A single phenylalanine, the only aromatic residue of the site, stood at the end of a helix in the target, an Rpn family recombination-promoting nuclease/putative transposase from Shimazuella soli. Every structure and binding outcome below came from computation, and nothing was measured.

Target sequence: MSMDKPELKKEMAALEYLSQDEEARMLYEMRMKALMDERSALATAEKRGEEKGIEKGKIEAIQNMLKFGVSISVLAKANNLTEEEVLKIKESMK

The starting minibinder, 66 residues long: SEIEELEELLREASGLIREYKRKIEEARRRGSPQLPKLQVQRQVYQRAYQVLREKLQEVKERNRRQ

The predicted pose of the binder on its target:
Amino acid sequence: MSMDKPELKKEMAALEYLSQDEEARMLYEMRMKALMDERSALATAEKRGEEKGIEKGKIEAIQNMLKFGVSISVLAKANNLTEEEVLKIKESMK
Amino acid sequence: SEIEELEELLREASGLIREYKRKIEEARRRGSPQLPKLQVQRQVYQRAYQVLREKLQEVKERNRRQ
């Protein structure tokens, strides 16, 4: 067998979504971030402006996913929000 | 099809994840005050990817049983 189906299939997967290595690294990073958030996050005097920017950035990212056609239910689950909250975010888009 | 739609959404999410990885790396090098915002945005894309990935596997499992 020359170059076989497993090698070609691996290349096609890379064209469509994250590679196995990228996905493994992403899952590790998500776990480490969750651990750091659970331990503690100390806010500073600048936190008011930073918090507002972070919240706005979160809303913008959700809106970007909605633009691509990701469902309200997926985004609600992914962000620990109610579907009503995500719907309001969708309705604020223009 | 449902599988095709999910795969397209995963491609979009993976593109955003890679784009924001680059933005975060650059922001970290520069000491940009935008770093926490970029990190939250990447997290939204990562969570969406994970939920979509799970849903894709569920649909494939359902179809295999049909």
């Amino acid at each position: 067998m020359s170059m076989d189906k497993p090698e070609l299939k691996k290349e096609m997967a890379a064209l469509e979504y994250l590679s196995q290595d990228e996905e493994a690294r992403m899952l590790y990073e998500m776990r480490m971030k969750a651990l750091m958030d659970e331990r503690s996050a100390l806010a500073t005097a600048e936190k008011r402006g930073e918090e507002k920017g972070i919240e706005k950035g979160k809303i913008e990212a959700i809106q970007n996913m909605l633009k691509f056609g990701v469902s309200i239910s997926v985004l609600a689950k992914a962000n620990n929000l109610t579907e009503e909250e995500v719907l309001k975010i969708k309705e604020s888009m223009k | 099809s449902e599988i095709e739609e999910l795969e397209e959404l995963l491609r979009e999410a993976s593109g955003l994840i890679r784009e924001y990885k680059r933005k975060i790396e650059e922001a970290r090098r520069r000491g940009s005050p935008q770093l926490p915002k970029l990190q939250v945005q990447r997290q939204v894309y990562q969570r969406a990817y994970q939920v979509l990935r799970e849903k894709l596997q569920e649909v494939k499992e359902r179809n295999r049983r049909q």

The binder's first helix laid Leu9, Glu12 and Leu16 against that phenylalanine, Phe68. Its second helix ran along the target from Glu50 to Ala78, and both also reached residues earlier in the target chain. Each design was made from, and compared with, the best so far, called the reference.

Under Gln46 to Ser and Leu52 to Val, predicted binding to the target was essentially unaffected. Serine gave up the packing on the target's Met26 and Met30, and the shorter valine only grazed its Val74. Those contacts seemed dispensable, and the reference stood.

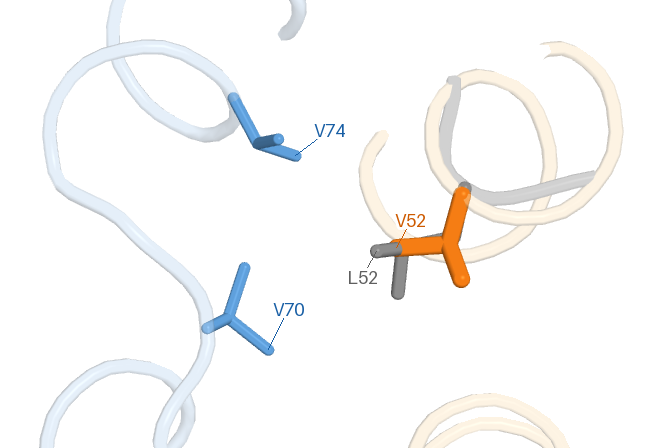
Leu52 to Val near the target's Val70 and Val74, with the old side chain gray, the new one orange and target residues blue. In every panel, a dashed line is a polar contact in that particular model; some don't hold up in repeat predictions, and the text doesn't count them.

The variant with Gln43 to Leu and Val44 to Thr was predicted to bind more tightly than the reference. The pose shifted, and position 43 moved from the target's Lys33 to Glu38. Valine had packed on the target's Lys58, Ala61 and Ile62, whereas threonine, similar in shape but more polar, kept only Ala61. The contacts did not explain the gain, and neither replacement could be credited alone. Both were carried forward in the new reference.

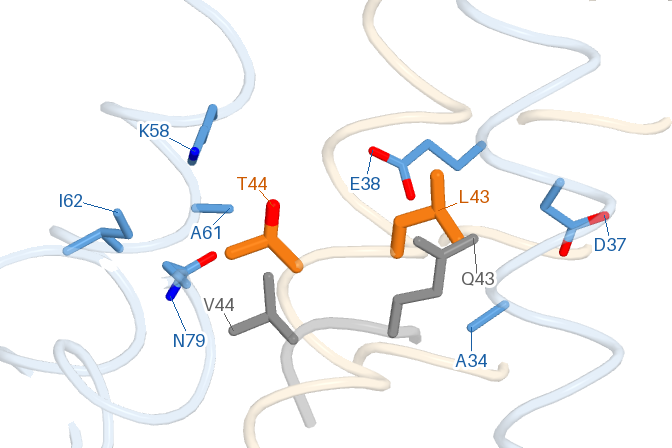
Val44 to Thr and Gln43 to Leu, with target residues including Glu38, Lys58, Ala61 and Ile62.

With Ala13 to Ser and Leu16 to Val, modelled binding stayed about where it was. Serine lost a faint contact with the target's Met65, while valine still packed on Phe68. The binder's Tyr45 also reached that ring, but lost its hydrogen bond to the target's Asn64. A smaller hydrophobic residue apparently sufficed at position 16.

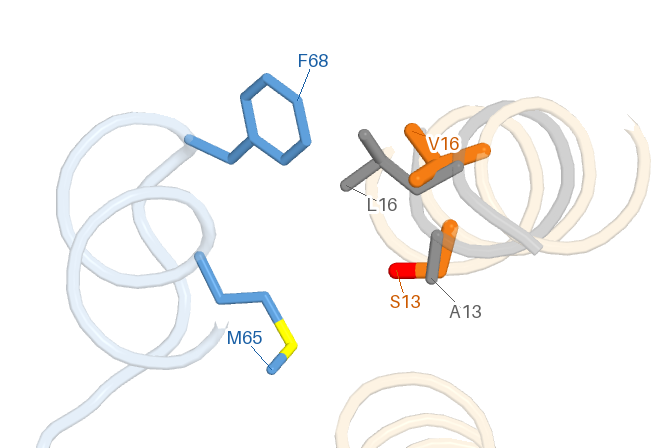
Leu16 to Val and Ala13 to Ser beside the target's Met65 and Phe68.

The computed interaction between the target and the Ile3 to Val, Gln41 to Lys variant was largely unchanged. Position 3 made no lasting contact either way. Gln41 had hydrogen-bonded to the target's Glu60 and the backbone of Gly57. Lysine traded those bonds for a salt bridge with Glu60 and kept the packing on Gly57 and Ala61, plausibly an even exchange.

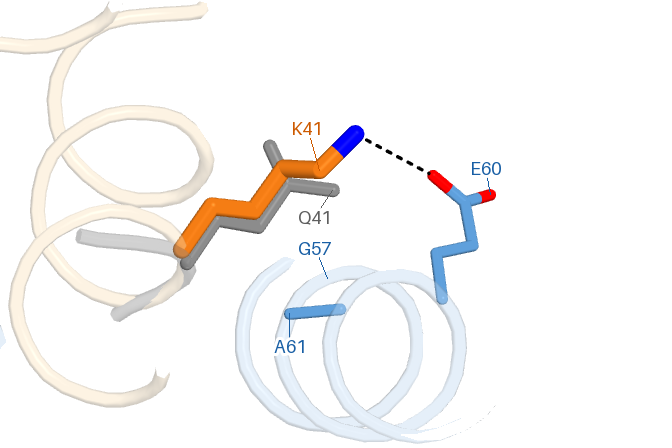
Gln41 to Lys with the target's Gly57, Glu60 and Ala61.

The predicted effect of Gln39 to Asp and Gln50 to Phe on binding was neutral. Aspartate lost the contact with the target's Ala41, while phenylalanine found Met30 and Arg31, where glutamine had held nothing steadily. The binder's Arg47 gained hydrogen bonds to the target's Asn79 and Ala78 backbone. The added contacts brought no net advantage, and the reference remained.

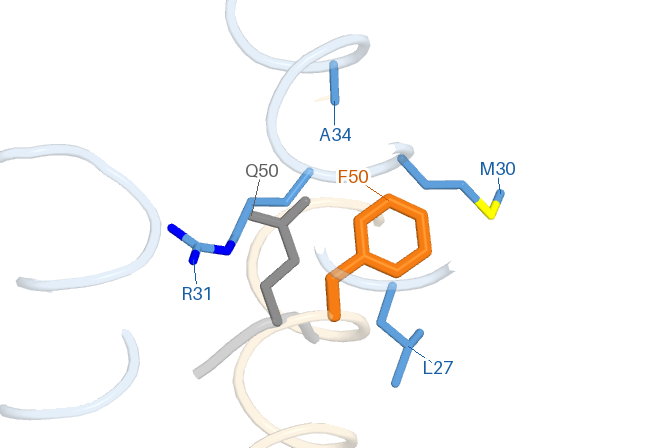
Gln50 to Phe among the target's Leu27, Met30, Arg31 and Ala34.

Under Glu12 to Phe and Arg42 to Phe, binding was predicted to be much worse. Position 42 lost its salt bridge with the target's Asp37. In a shifted pose, the ring at position 12 left Phe68 and merely brushed the target's Glu11 and Ala14. The binder's Leu16 also lost Phe68, and Leu9 lost Gly69, suggesting that the first helix had been unseated.

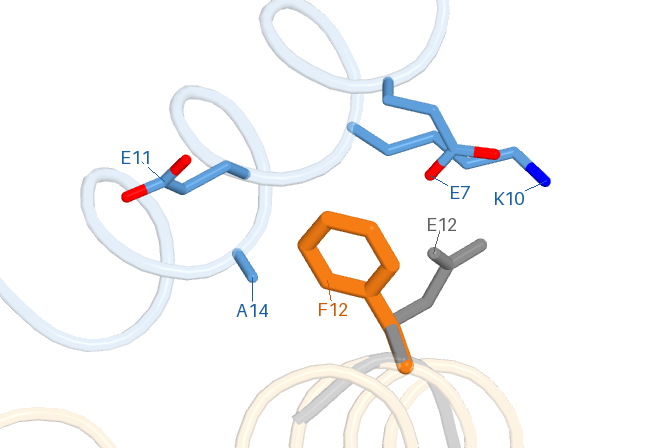
Glu12 to Phe, with the old binder laid onto the new pose, near the target's Glu7, Lys10, Glu11 and Ala14.

The variant with Arg47 to Tyr and Leu52 to Trp was expected to bind far less tightly than the reference. Arginine had paired with the target's Glu38 and packed on Ala78, and leucine had rested on Val74. The variant could not be placed reliably, so its contacts were unknown. Lost charge, excess bulk or both might have been responsible.

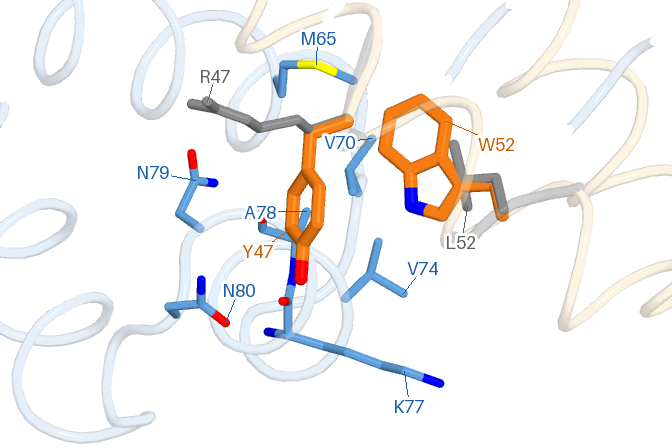
Arg47 to Tyr and Leu52 to Trp, laid onto the earlier design's pose, with target residues including Val70, Val74 and Ala78.

When it came to Leu9 to Phe and Leu16 to Phe, modelled binding got worse. Position 9 still packed on the target's Gly69 and Val70, and position 16 added Asn64 and Met65 to Phe68. On the second helix, however, Pro36 lost the target's Ile54 and Gln41 lost Ala61. Extra bulk on one helix may have disturbed the seating of the other.

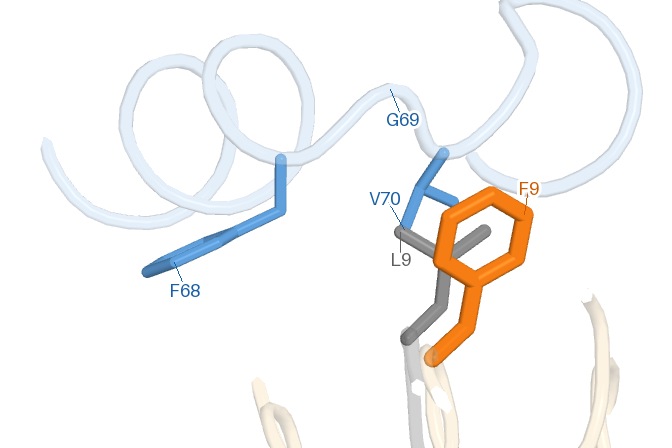
Leu9 to Phe against the target's Phe68, Gly69 and Val70.

The predicted interaction between the target and the Gln41 to Asn, Val51 to Met variant suffered greatly. Asparagine, one carbon shorter than glutamine, kept its hold on the target's Gly57 but reached neither Glu60 nor Ala61. Methionine retained valine's partners, Val74, Lys77 and Ala78, yet the pose shifted and the binder's Pro36 left Ile54. Too little reach at 41 or too much length at 51 could have been the cause.

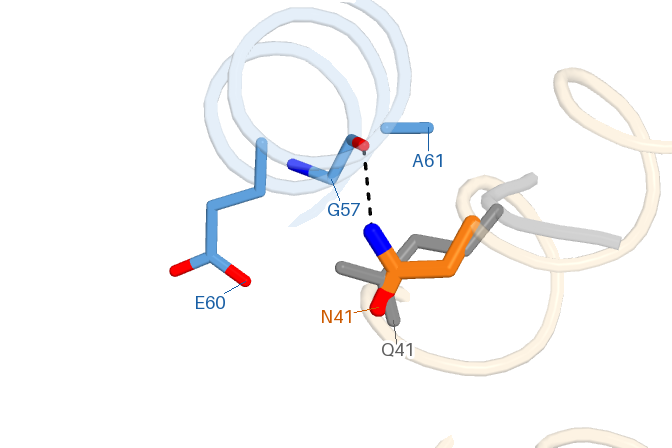
Gln41 to Asn with the target's Gly57, Glu60 and Ala61.

The computed effect of Leu16 to Phe and Gln50 to Leu was neutral. Position 16 stayed on the target's Phe68, and the new leucine picked up Met30 and Arg31. Since phenylalanine was tolerated at 16 here, the earlier loss with two phenylalanines probably involved position 9, alone or in combination.

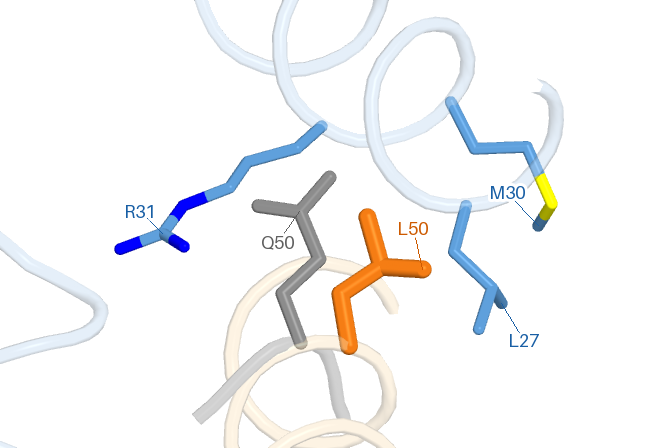
Gln50 to Leu beside the target's Leu27, Met30 and Arg31.

Under Gln50 to Glu and Leu52 to Ile, predicted binding hardly changed. Glutamate formed a salt bridge with the target's Arg31, and position 52 moved from Val74 to Val70. The binder's Gln46 gained the target's Met30, while Leu9 lost Gly69 and Pro36 lost Ile54. Aromatic, aliphatic and acidic residues at position 50 had now all added contacts without displacing the reference.

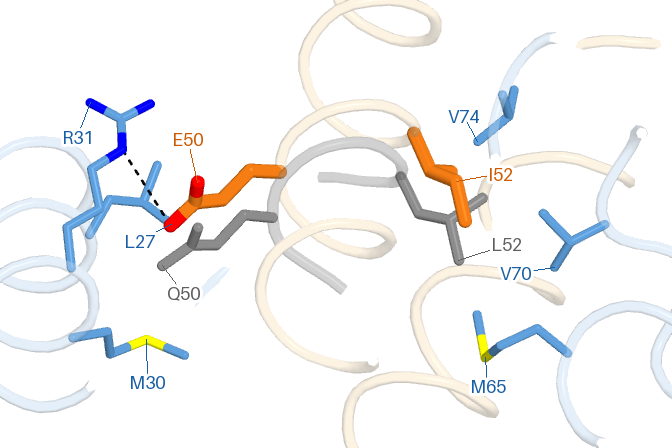
Leu52 to Ile and Gln50 to Glu, with target residues including Arg31, Val70 and Val74.

The variant with Val51 to Leu and Arg53 to Phe was predicted to bind less tightly than the reference. Leucine kept the target's Val74, Lys77 and Ala78, and phenylalanine exchanged a glancing contact with Glu23 for packing on Ala24 and Leu27. The binder's Pro36 again lost the target's Ile54. Both designs that lengthened position 51 had declined, hinting that compact valine fitted best, though neither isolated it.

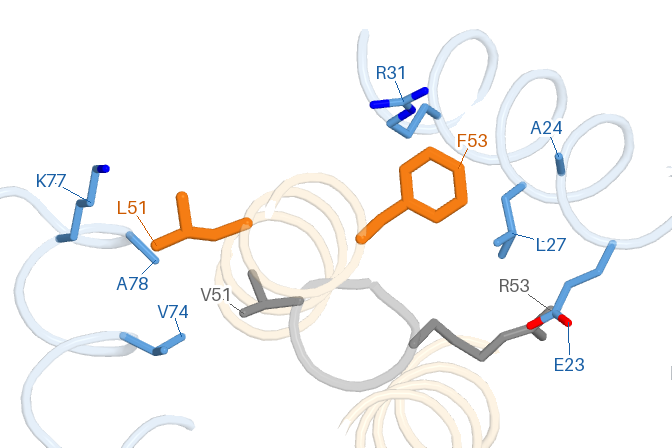
Val51 to Leu and Arg53 to Phe, with target residues including Ala24, Leu27, Val74, Lys77 and Ala78.

With Ala48 to Pro and Tyr49 to Ser, modelled binding got much worse. Position 49 had no stable partner in either design. Proline added the target's Leu75 and Ala78 to alanine's contact with Met65, but the pose shifted, the binder's Lys37 lost its salt bridge with Glu60, and Gln41 lost Ala61. Proline lacks the backbone hydrogen that a helix needs, so it may have distorted the second helix.

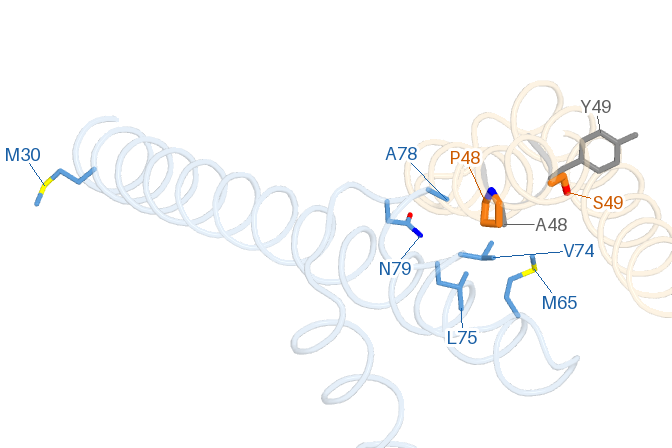
Ala48 to Pro and Tyr49 to Ser, with target residues including Met65, Leu75 and Ala78.

The expected interaction between the target and the Leu9 to Thr, Ala48 to Trp variant suffered severely. No dependable pose emerged. Threonine offered less hydrophobic surface than the leucine that had covered the target's Gly69 and Val70, and tryptophan probably could not fit where alanine had met Met65.

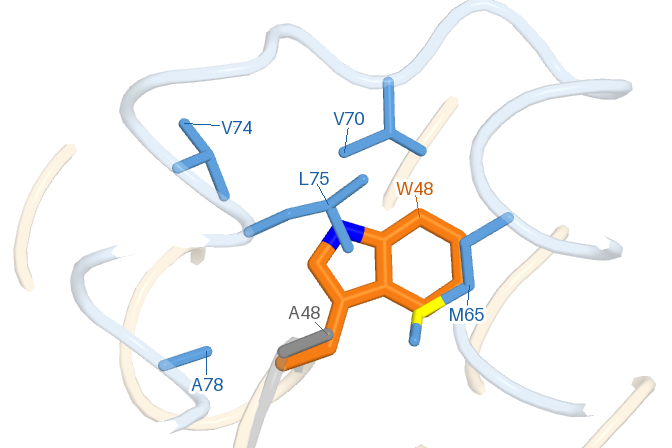
Ala48 to Trp among the target's Met65, Val70, Val74, Leu75 and Ala78.

The predicted effect of Pro33 to Asp and Val40 to Asp was strongly negative. Pro33, in the binder's loop, had lightly touched the target's Glu50, and Val40 had packed on Ile54 and Lys58. The variant's placement was too uncertain to read. Like charges near Glu50, or a carboxylate buried against Ile54, were possible explanations.

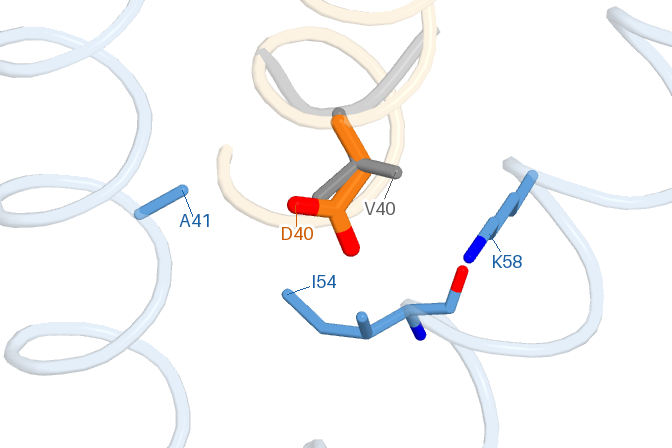
Val40 to Asp, laid onto the earlier design's pose, near the target's Ala41, Ile54 and Lys58.

Under Val40 to Gly and Ala48 to Gly, predicted binding was better. Both positions gave up their packing: Gly40 only skimmed the target's Ile54, Gly57 and Lys58, and Gly48 its Met65, Val74 and Ala78. The pose shifted, bringing the binder's Pro36 from Ile54 onto Gly53 and Thr44 onto Lys58, although Lys37 neared the like-charged Lys56 and Gln41 lost its backbone hydrogen bond to Gly57. Glycine usually destabilizes a helix, but here removing side chains may have let the helices settle together. The pair was carried forward in the new reference.

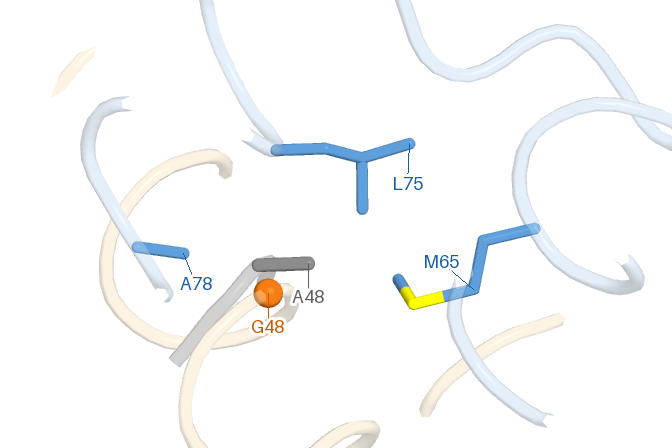
Ala48 to Gly facing the target's Met65, Leu75 and Ala78.

The variant with Gln41 to Phe and Tyr49 to Asn was predicted to bind far less tightly than this reference, and it yielded no trustworthy pose. Tyr49 had made no steady target contact, while Gln41 had lain on the target's Gly57 and Ala61. A rigid ring may have been too bulky there, though a structural role for Tyr49 could not be excluded.

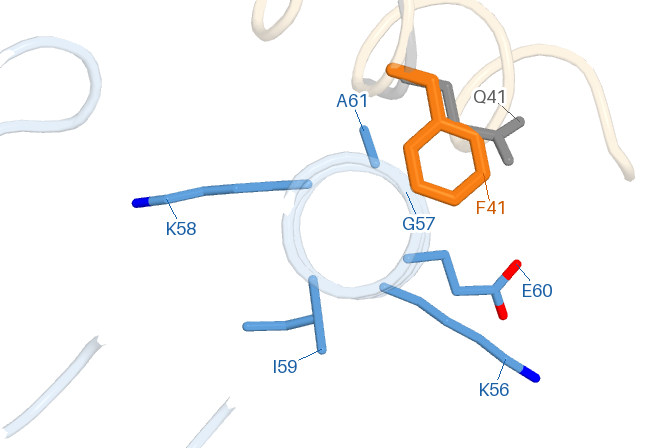
Gln41 to Phe, laid onto the earlier design's pose, with target residues including Gly57, Glu60 and Ala61.

The best design overall therefore carried Val40 to Gly, Gln43 to Leu, Val44 to Thr and Ala48 to Gly. It was predicted to bind far better than the start, with a confidently modelled interface.

Its sequence: SEIEELEELLREASGLIREYKRKIEEARRRGSPQLPKLQGQRLTYQRGYQVLREKLQEVKERNRRQ

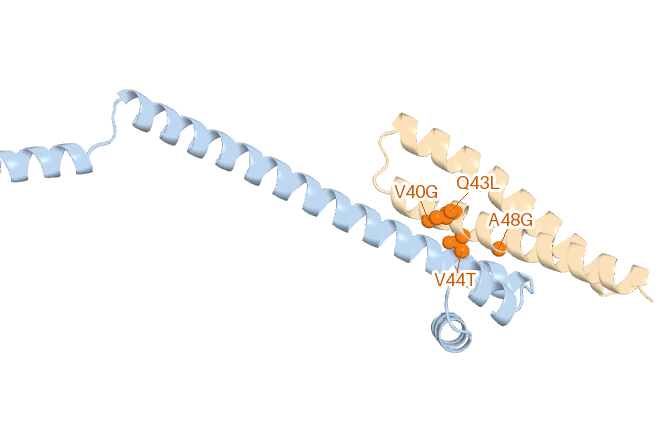
The whole final complex, with the target pale blue, the binder pale orange and the side chains that differ from the start as orange spheres.

The predictions favored a binder whose second helix presented small residues to the target, with Gly40, Thr44 and Gly48 along the surface from Ile54 to Met65. Between them, position 41 seemed to need a long, flexible polar side chain over the target's Gly57 and Ala61, while Tyr45 covered Met65 and hydrogen-bonded to Asn64. Moderate aliphatic residues suited binder positions 9, 51 and 52 around the target's Val70 and Val74, and Glu12 and a hydrophobic residue at 16 helped enclose Phe68. At the margins, the binder's Pro36 and Arg47 packed on the target's Gly53 and Ala78, and Lys37 and Glu54 paired with its Glu60 and Lys77.

Because replacements came in pairs, the warnings applied to combinations. The predictions disfavored designs with aromatics at 9, 12 and 42, 41, or 47 and 52, with aspartates at 33 and 40, with proline or tryptophan at 48, or with longer side chains at 51. Extra contacts from position 50 brought no evident benefit, and a close fit appeared to matter more than added bulk.